# Redesigning a minibinder against a sugar isomerase

The target was a sugar isomerase from Erysipelotrichaceae.

Target sequence, possibly a single domain of the protein: MLIKDRIKNSRLSPAEQGIADFLIEEAERVGQLKAIDVAQATYTSSPAVVRFCHKMGFSGWNEFRDAFYKEAVYLNRHFQDVDPNIPFHKGDSMMEIAGRIATLYTESVEDTMELLDRKELEKAVDILSNARRIAVFAVSNVIYFASEFVYYLEKIDKLVLSPSLNGDVYYNAMRLEKEDAAIILSYSGETSQLRGIVEILHEQNIPYVAITSIGGNSVSDYASAVLNITTREKSYSKIAGYTSAMSFHLILDILYSCLFARDYSKNLDYKISRSRFEKDRGNTRNAILRENTSLSVSEVVRNMNSRKIKK

Starting binder: SIEEIIKELKELRDSLTEIMFSQMKELFKKYPDPNNPEGIALSDAIIAIFFGPKSAINAIIDKLEELLQ

This is the structural model for those sequences.
């Protein structure tokens, strides 16, 4: 639930309502305010402001202010030239449609980077780096992004349990042990199957990373780390999940890259070894694509290392 | 006291979670193939049966905690 909606749904005294009304009205400026500034503007006290923050589920003014301000800034940002839900219309030309989708992707990347939190990313990478096995959970179309991520993790010698497309979705969750970790990908964060998975992980004390929309949801409630994706799409009244798909892809590529970098030399050697066994020989006339298929894995890795940017 | 009631409700909720987990363990012993349609239907039913009461208990706890504030 968004913080602004939590405020609207709460039973508030007249004094608390005064604080709430001020915060909602001044949301874009709240990031620079102290509790005493709010108290003065609302004819209350700093302790009353702090109690309001506690009622909203925060430890104090600073935690509430930072979360509320970040949410307000995000909600006031708009995609400049395209509607994420209806990015094109009947009668648009093919090149107009192509341009609108490209613009949508550019703004999705920017939106995702604005949401990316350093502390949450560090926690996510730590949890996944240290895990014996990584279980990936997703439903519907999100399974396809999850499966690509599984493919990349296997290229750096991670033991991964893939999301189930047609089987029992709880099976992998029930198999996890204390040395394992999970990732749950969900735009809404409220599907019944993923809520059931969260209950199983929480009962087993399995740490997990949630990749989900802003505003808190069932998937994020017990997460050890939360990585937010763009939250501009309606649940179903949209042509496709263009922005959420791009945002998932970017977050997963960032995670893979950070995990890769944790043991760069080992992961590079392992990845090149595995990639050569996929029968992609690199025999093309395109010089950009071409590989020297007579080189050993060790020679390929050595050559890649010699191409380092001079410092 | 309200505080004692909250504690008892949390214990009840946690007990329901333990029962749910135990039932899921027994189910996967009986249906070890995750593609078995009967196993899938029963696991969905177990999750659904326990989710409602736990949600109701959490809503009551939240309201009681508001009264303490």
């Amino acid at each position: 639930m968004l913080i602004k909606d939590r405020i609207k749904n709460s039973r508030l005294s007249p004094a608390e309502q005064g604080i709430a009304d001020f915060l909602i009205e001044e949301a874009e400026r709240v990031g620079q305010l102290k509790a005493i500034d709010v108290a003065q503007a609302t004819y209350t006290s700093s302790p009353a402001v702090v109690r309001f923050c506690h009622k909203m589920g925060f430890s104090g003014w600073n935690e509430f202010r930072d979360a509320f301000y970040k949410e307000a800034v995000y909600l006031n940002r708009h995609f400049q030239d395209v509607d994420p839900n209806i990015p094109f219309h009947k009668g648009d030309s093919m090149m107009e449609i192509a341009g609108r989708i490209a613009t949508l992707y550019t703004e999705s990347v920017e939106d995702t980077m604005e949401l990316l939190d350093r502390k949450e990313l560090e926690k996510a990478v730590d949890i996944l780096s240290n895990a014996r096995r990584i279980a990936v959970f997703a439903v519907s179309n999100v399974i396809y992004f999850a499966s690509e991520f599984v493919y990349y993790l296997e290229k750096i010698d991670k033991l991964v349990l893939s999301p189930s497309l047609n089987g029992d979705v709880y099976y992998n969750a029930m198999r996890l042990e204390k040395e394992d970790a999970a990732i749950i990908l969900s735009y809404s964060g409220e599907t019944s199957q993923l809520r059931g998975i969260v209950e199983i992980l929480h009962e087993q004390n399995i740490p997990y990373v949630a990749i989900t929309s802003i505003g808190g949801n069932s998937v994020s409630d017990y997460a050890s780390a939360v990585l937010n994706i763009t939250t501009r799409e309606k649940s179903y009244s949209k042509i496709a999940g263009y922005t959420s798909a791009m945002s998932f892809h970017l977050i997963l590529d960032i995670l893979y890259s950070c995990l890769f970098a944790r043991d760069y030399s080992k992961n590079l050697d392992y990845k090149i070894s595995r990639s050569r066994f996929e029968k992609d020989r690199g025999n093309t006339r395109n010089a950009i694509l071409r590989e020297n298929t007579s080189l050993s894995v060790s020679e390929v890795v050595r050559n890649m290392n010699s191409r380092k940017i001079k410092k | 006291s309200i505080e004692e009631i909250i504690k008892e409700l949390k214990e009840l909720r946690d007990s329901l979670t333990e029962i749910m987990f135990s039932q899921m363990k027994e189910l996967f012993k009986k249906y070890p193939d995750p593609n078995n349609p009967e196993g899938i239907a029963l696991s969905d039913a177990i999750i659904a049966i326990f989710f409602g009461p736990k949600s109701a208990i959490n809503a009551i706890i939240d309201k009681l905690e508001e009264l303490l504030q």

All structures and outcomes described here were predicted by computer, and none was checked by experiment.

Step 1. The starting binder, serving as the first reference, received E18K, F21G and K63V. On helix 1, its F21 lay against target M174, E203 and Q204, and its E18 grazed E203; K63, on helix 2, had no regular partner. The variant scored below the reference and was dropped. It could not be placed reliably on the target. Loss of the large F21 ring was a plausible cause, though the replacements were not separated here.

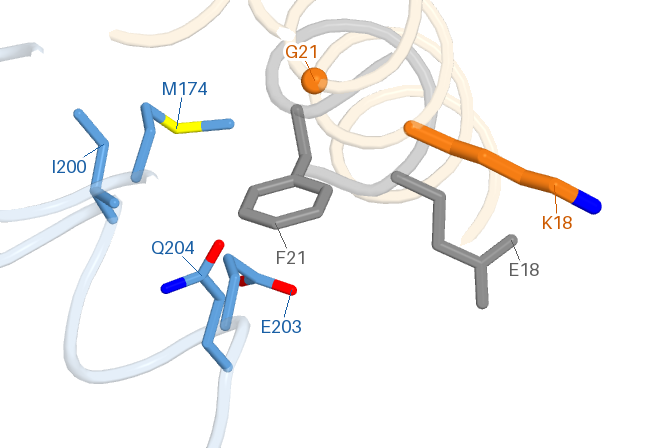
Binder F21G and E18K near target M174, I200, E203 and Q204, with old side chains in gray, new ones in orange and target residues in blue. The close-ups each come from a single predicted structure, whose polar contacts are dashed; the text goes by what most predictions agree on, which may be fewer bonds.

Step 2. M24V shortened a helix 1 side chain that rested on target Y170 and M174. Predicted affinity was lower, so methionine stayed. No dependable binding arrangement emerged, perhaps because a short, branched valine could not reach across this hydrophobic patch.

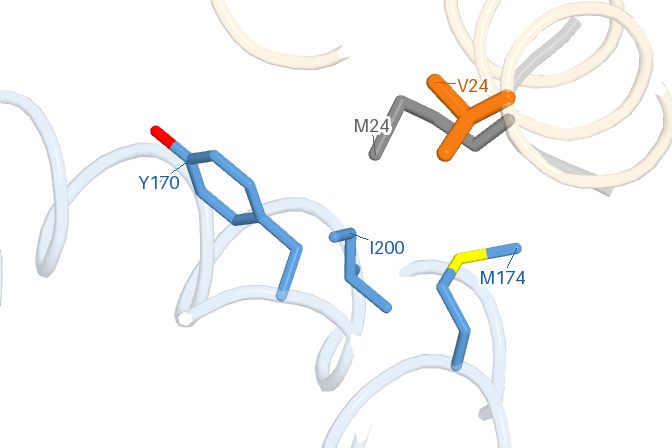
Binder M24V, superimposed on the reference pose, with target Y170, M174 and I200.

Step 3. On helix 2, I47V trimmed a carbon from a residue touching target Y170. The replacement was predicted to be tolerated, with no clear gain, and the reference kept isoleucine. Valine still reached Y170, suggesting that the extra carbon mattered little.

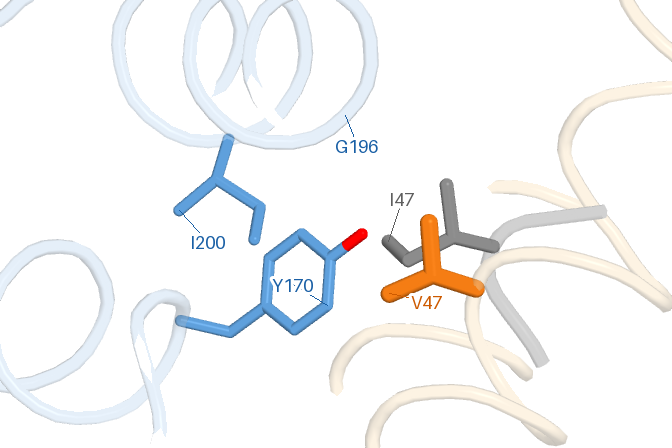
Binder I47V beside target Y170, G196 and I200.

Step 4. E18K was next made alone, reversing the charge of the helix 1 glutamate that brushed target E203. This variant was a better predicted binder and became the reference. K18 formed a salt bridge with E203, probably turning a repulsion into an attraction. In step 1, the accompanying replacements had evidently masked this benefit.

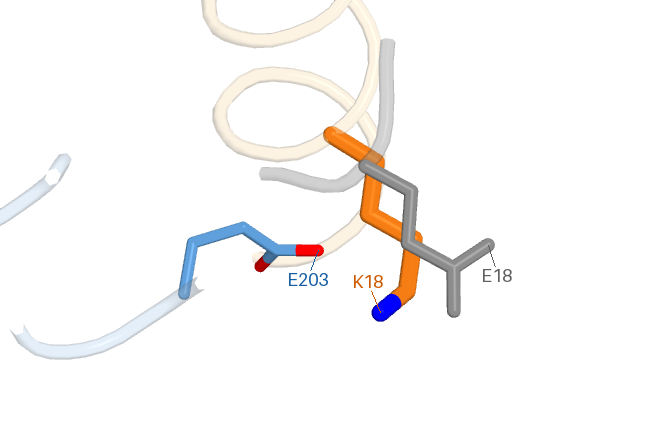
Binder E18K and target E203.

Step 5. D44I put a hydrophobic side chain on helix 2, where aspartate had made only glancing contact with target Y170 and Q193. It was expected to hurt binding and was not kept. The binder's position became uncertain. A polar group may suit this spot, but such faint contacts explained little.

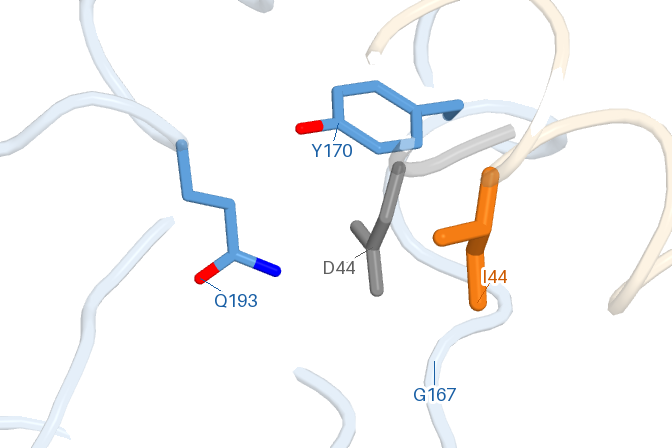
Binder D44I with target G167, Y170 and Q193.

Step 6. I40L moved the branch point of a helix 2 side chain that sat against the target loop at G167 and D168. The variant scored far below the reference and was discarded. It found no convincing position on the target. Since leucine matches isoleucine in size and hydrophobicity, the fit against this loop seemed sensitive to shape.

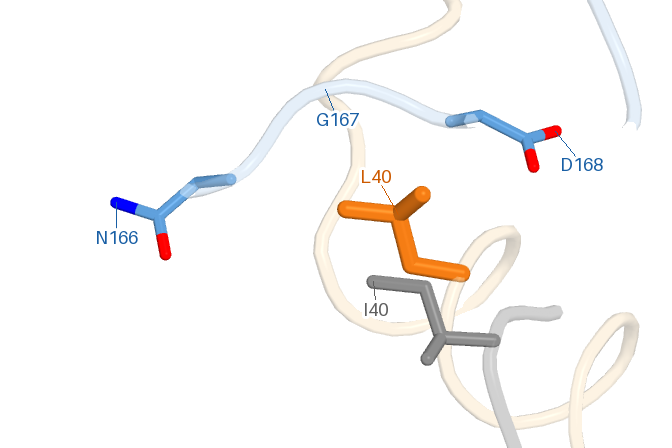
Binder I40L beside target N166, G167 and D168.

Step 7. K25N replaced a helix 1 lysine that leaned on target M174. The result was a poorer predicted binder, and lysine was retained. Asparagine still touched M174, but binder F21 lost a contact it had been making with target I200. The long aliphatic stem of lysine may have helped seat the helix, and asparagine is also less favorable in helices.

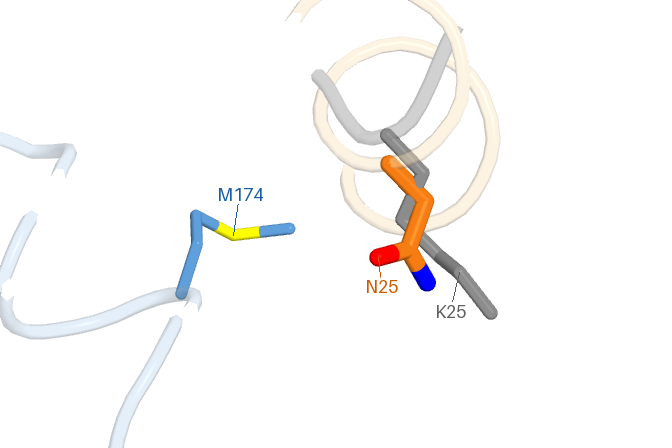
Binder K25N next to target M174.

Step 8. F51D exchanged a helix 2 aromatic ring, which lay against target R195, for a small acid. Predicted affinity was higher, and this design took over as the reference. D51 made a salt bridge with R195, while binder M20 gained contact with target I200. The arginine apparently favored a complementary charge over a nonpolar neighbor.

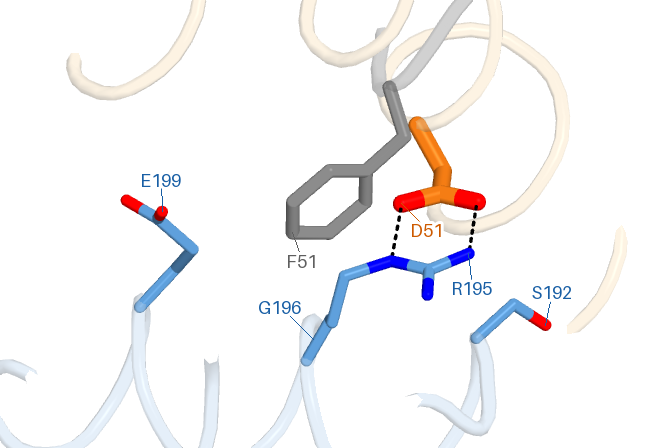
Binder F51D among target S192, R195, G196 and E199.

Step 9. P32L, D44E and D51N came together. In the binder's loop, P32 had skimmed target Y171; on helix 2, D44 had grazed target Y170 and Q193, and D51 had paired with target R195. The combination was predicted to be severely damaging and was set aside. No reliable complex was obtained. Neutralizing D51 would remove its salt bridge, but losing the loop proline or lengthening D44 could also have contributed.

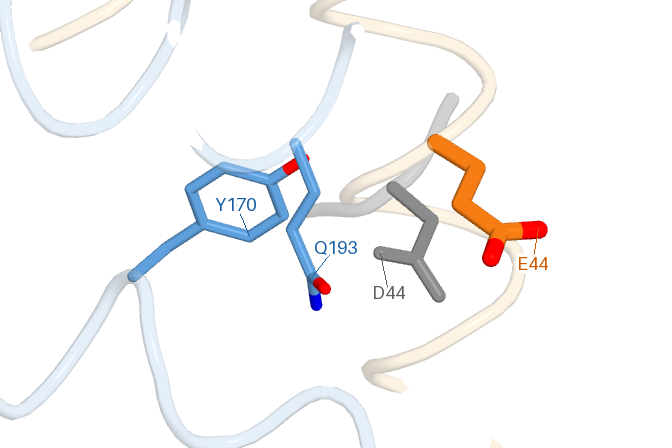
Binder D44E with target Y170 and Q193.

Step 10. I40Q introduced a polar amide where the helix 2 isoleucine met target G167 and D168. Predicted affinity was much lower, leaving the reference unchanged. Glutamine still touched both loop residues, yet binder K18 lost its salt bridge to target E203, and binder M20 parted from target I200. These losses on the other helix suggested a shift in how the whole binder sat.

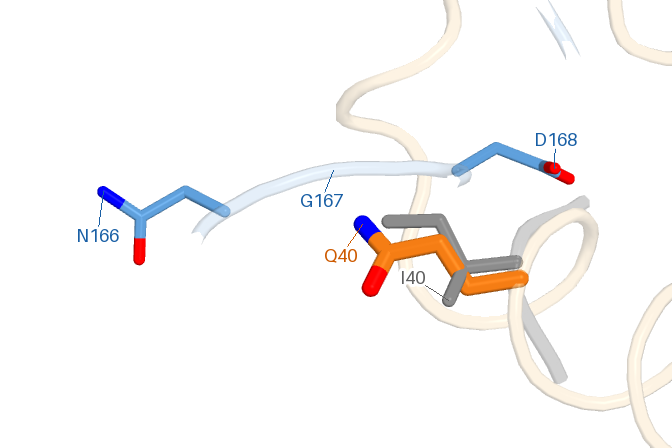
Binder I40Q near target N166, G167 and D168.

Step 11. I40Q returned, now with T17G and S55Q. In the reference, T17 on helix 1 hydrogen-bonded to target E199; on helix 2, I40 lay on target G167 and D168, and S55 scarcely reached target R195. The variant scored above the reference, and all three replacements were carried forward. G17 only brushed E199 and E203, Q40 held the loop contacts, Q55 settled against R195, and binder M20 gained contact with E199. Extra room at position 17 or longer reach at 55 may have let the binder accommodate glutamine at 40, but no single replacement could be credited.

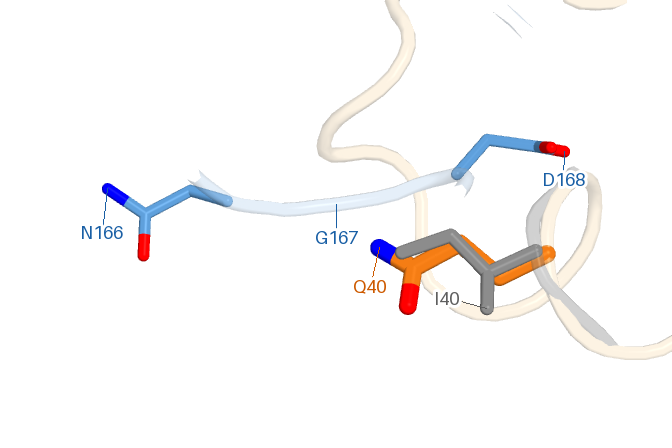
Binder I40Q, made alongside T17G and S55Q, with target N166, G167 and D168.

Step 12. S43A removed the helix 2 hydroxyl that hydrogen-bonded to target D168. This was predicted to be damaging, so serine remained. Alanine touched target Y170 instead, and new hydrogen bonds ran from the backbone of binder Y31 to target Y171 and from binder D44 to Y170. However, D168 lost its contact with binder F28 and its backbone hydrogen bond with binder P34, while binder M20 left target I200. The serine probably held the binder in register with the target loop.

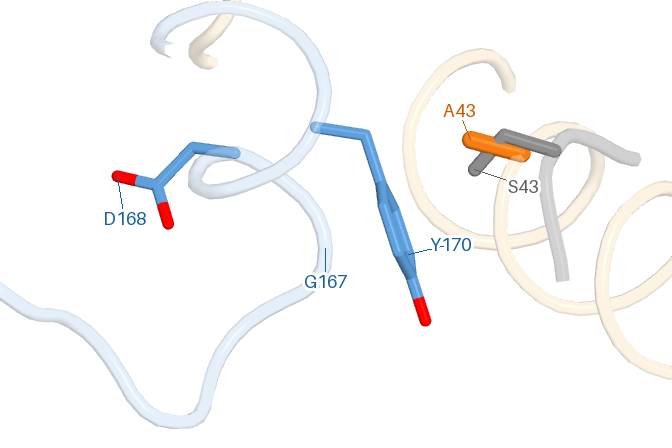
Binder S43A beside target G167, D168 and Y170.

Step 13. F50W enlarged a helix 2 ring that had no consistent contact with the target. The replacement was predicted to be advantageous and joined the reference. Tryptophan lay across target R195, G196 and E199. Its larger ring likely reached the helix surface left open by G196, which has no side chain.

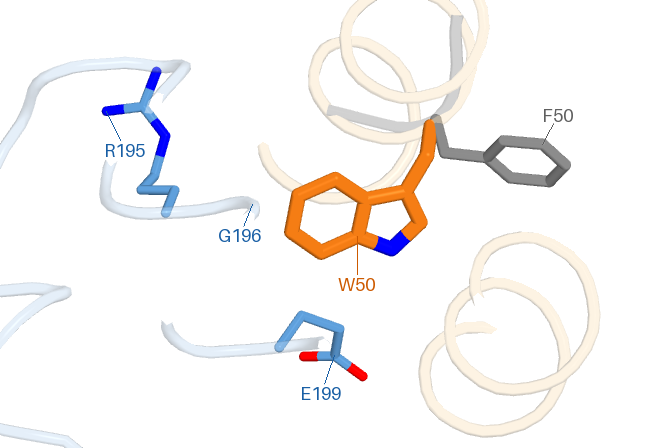
Binder F50W with target R195, G196 and E199.

Step 14. P34L, E66Q and Q69N were combined. Binder loop residue P34 had shared a backbone hydrogen bond with target D168 and rested on target Y171. E66, on helix 2, had skimmed target N9 and R11, and the terminal Q69 had touched target K55. The variant was a poorer predicted binder and was not adopted. L34 made only faint contact with its old partners, Q66 stayed marginal, and N69 added a backbone hydrogen bond to K55. Binder N35 picked up target D168 and Y171, and binder Q40 bonded to the backbone of target V169 but left G167; binder F28 also left D168. This rearrangement pointed toward the loss of the rigid proline, although P34L was never tested alone.

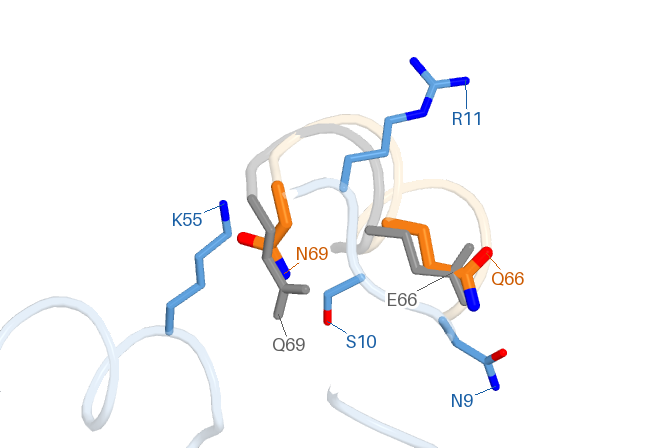
Binder Q69N and E66Q near target N9, S10, R11 and K55.

Step 15. Q69W placed a bulky ring at the binder's C-terminus, where glutamine touched target K55. Predicted affinity was essentially unchanged, and the reference stood. Tryptophan spread over target R6, S10 and K55, with a backbone hydrogen bond to K55. Added contacts may count for little at a chain end that is likely to be mobile.

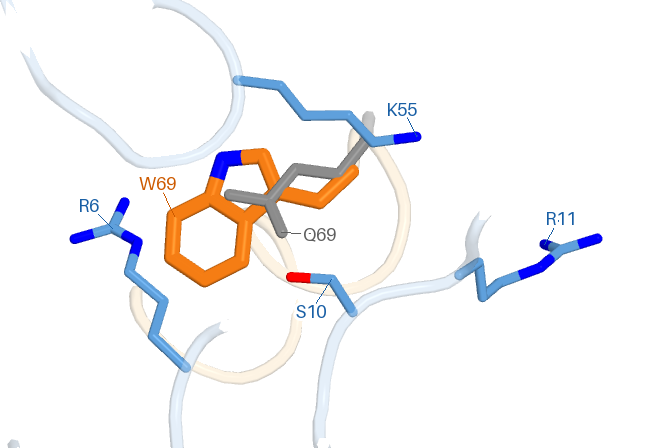
Binder Q69W with target R6, S10, R11 and K55.

Step 16. D14M put methionine in place of a helix 1 aspartate that only just reached target E203. The variant scored far below the reference and was rejected. It had no well-defined placement on the target, and the slight original contact did not account for so large an effect.

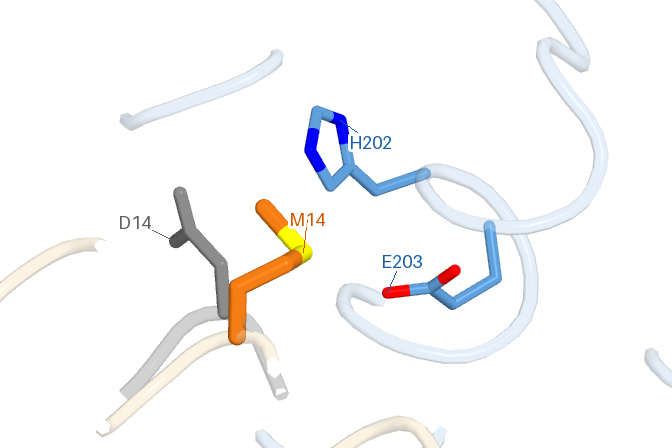
Binder D14M, superimposed on the reference pose, with target H202 and E203.

The best design was the reference established in step 13, carrying T17G, E18K, I40Q, F50W, F51D and S55Q. It was a far better predicted binder than the starting design, and its interface was modelled with confidence.

Final binder: SIEEIIKELKELRDSLGKIMFSQMKELFKKYPDPNNPEGQALSDAIIAIWDGPKQAINAIIDKLEELLQ

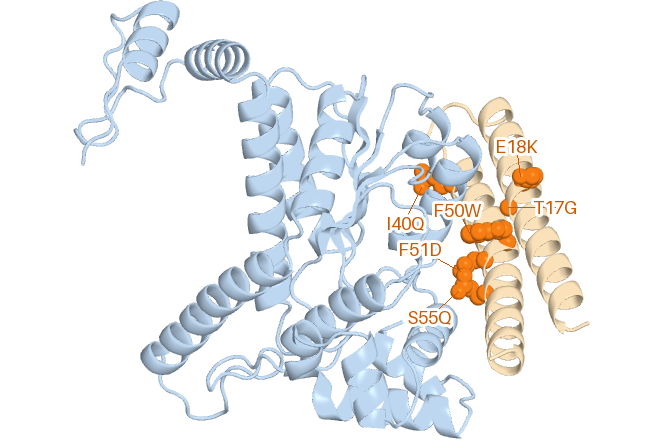
The whole final complex, with the target in pale blue, the binder in pale orange and side chains that differ from the start as orange spheres.

Against this target, the predictions favored a hydrophobic center. Binder F21, M24, F28 and I47, helped by M20 and K25, covered the patch formed by target Y170, Y171, M174 and I200. Valine was tolerated at 47, whereas positions 24 and 25 did better with their long side chains. Along the neighboring target helix, the favored design matched charges, pairing binder K18 with E203, D51 with R195, and the unvaried K54 with E199. It also laid a broad aromatic ring, W50, over target G196.

At the target loop around D168, the predictions favored keeping the hydrogen bonds from binder S43 and the P34 backbone. Binder position 40 depended on context: isoleucine scored far above leucine or glutamine as single replacements, and glutamine succeeded only alongside G17 and Q55. Other changes to avoid were hydrophobic replacements of binder D14 and D44, despite their sparse contacts, and, on the weaker evidence of combined replacements, removing the F21 ring or the D51 charge.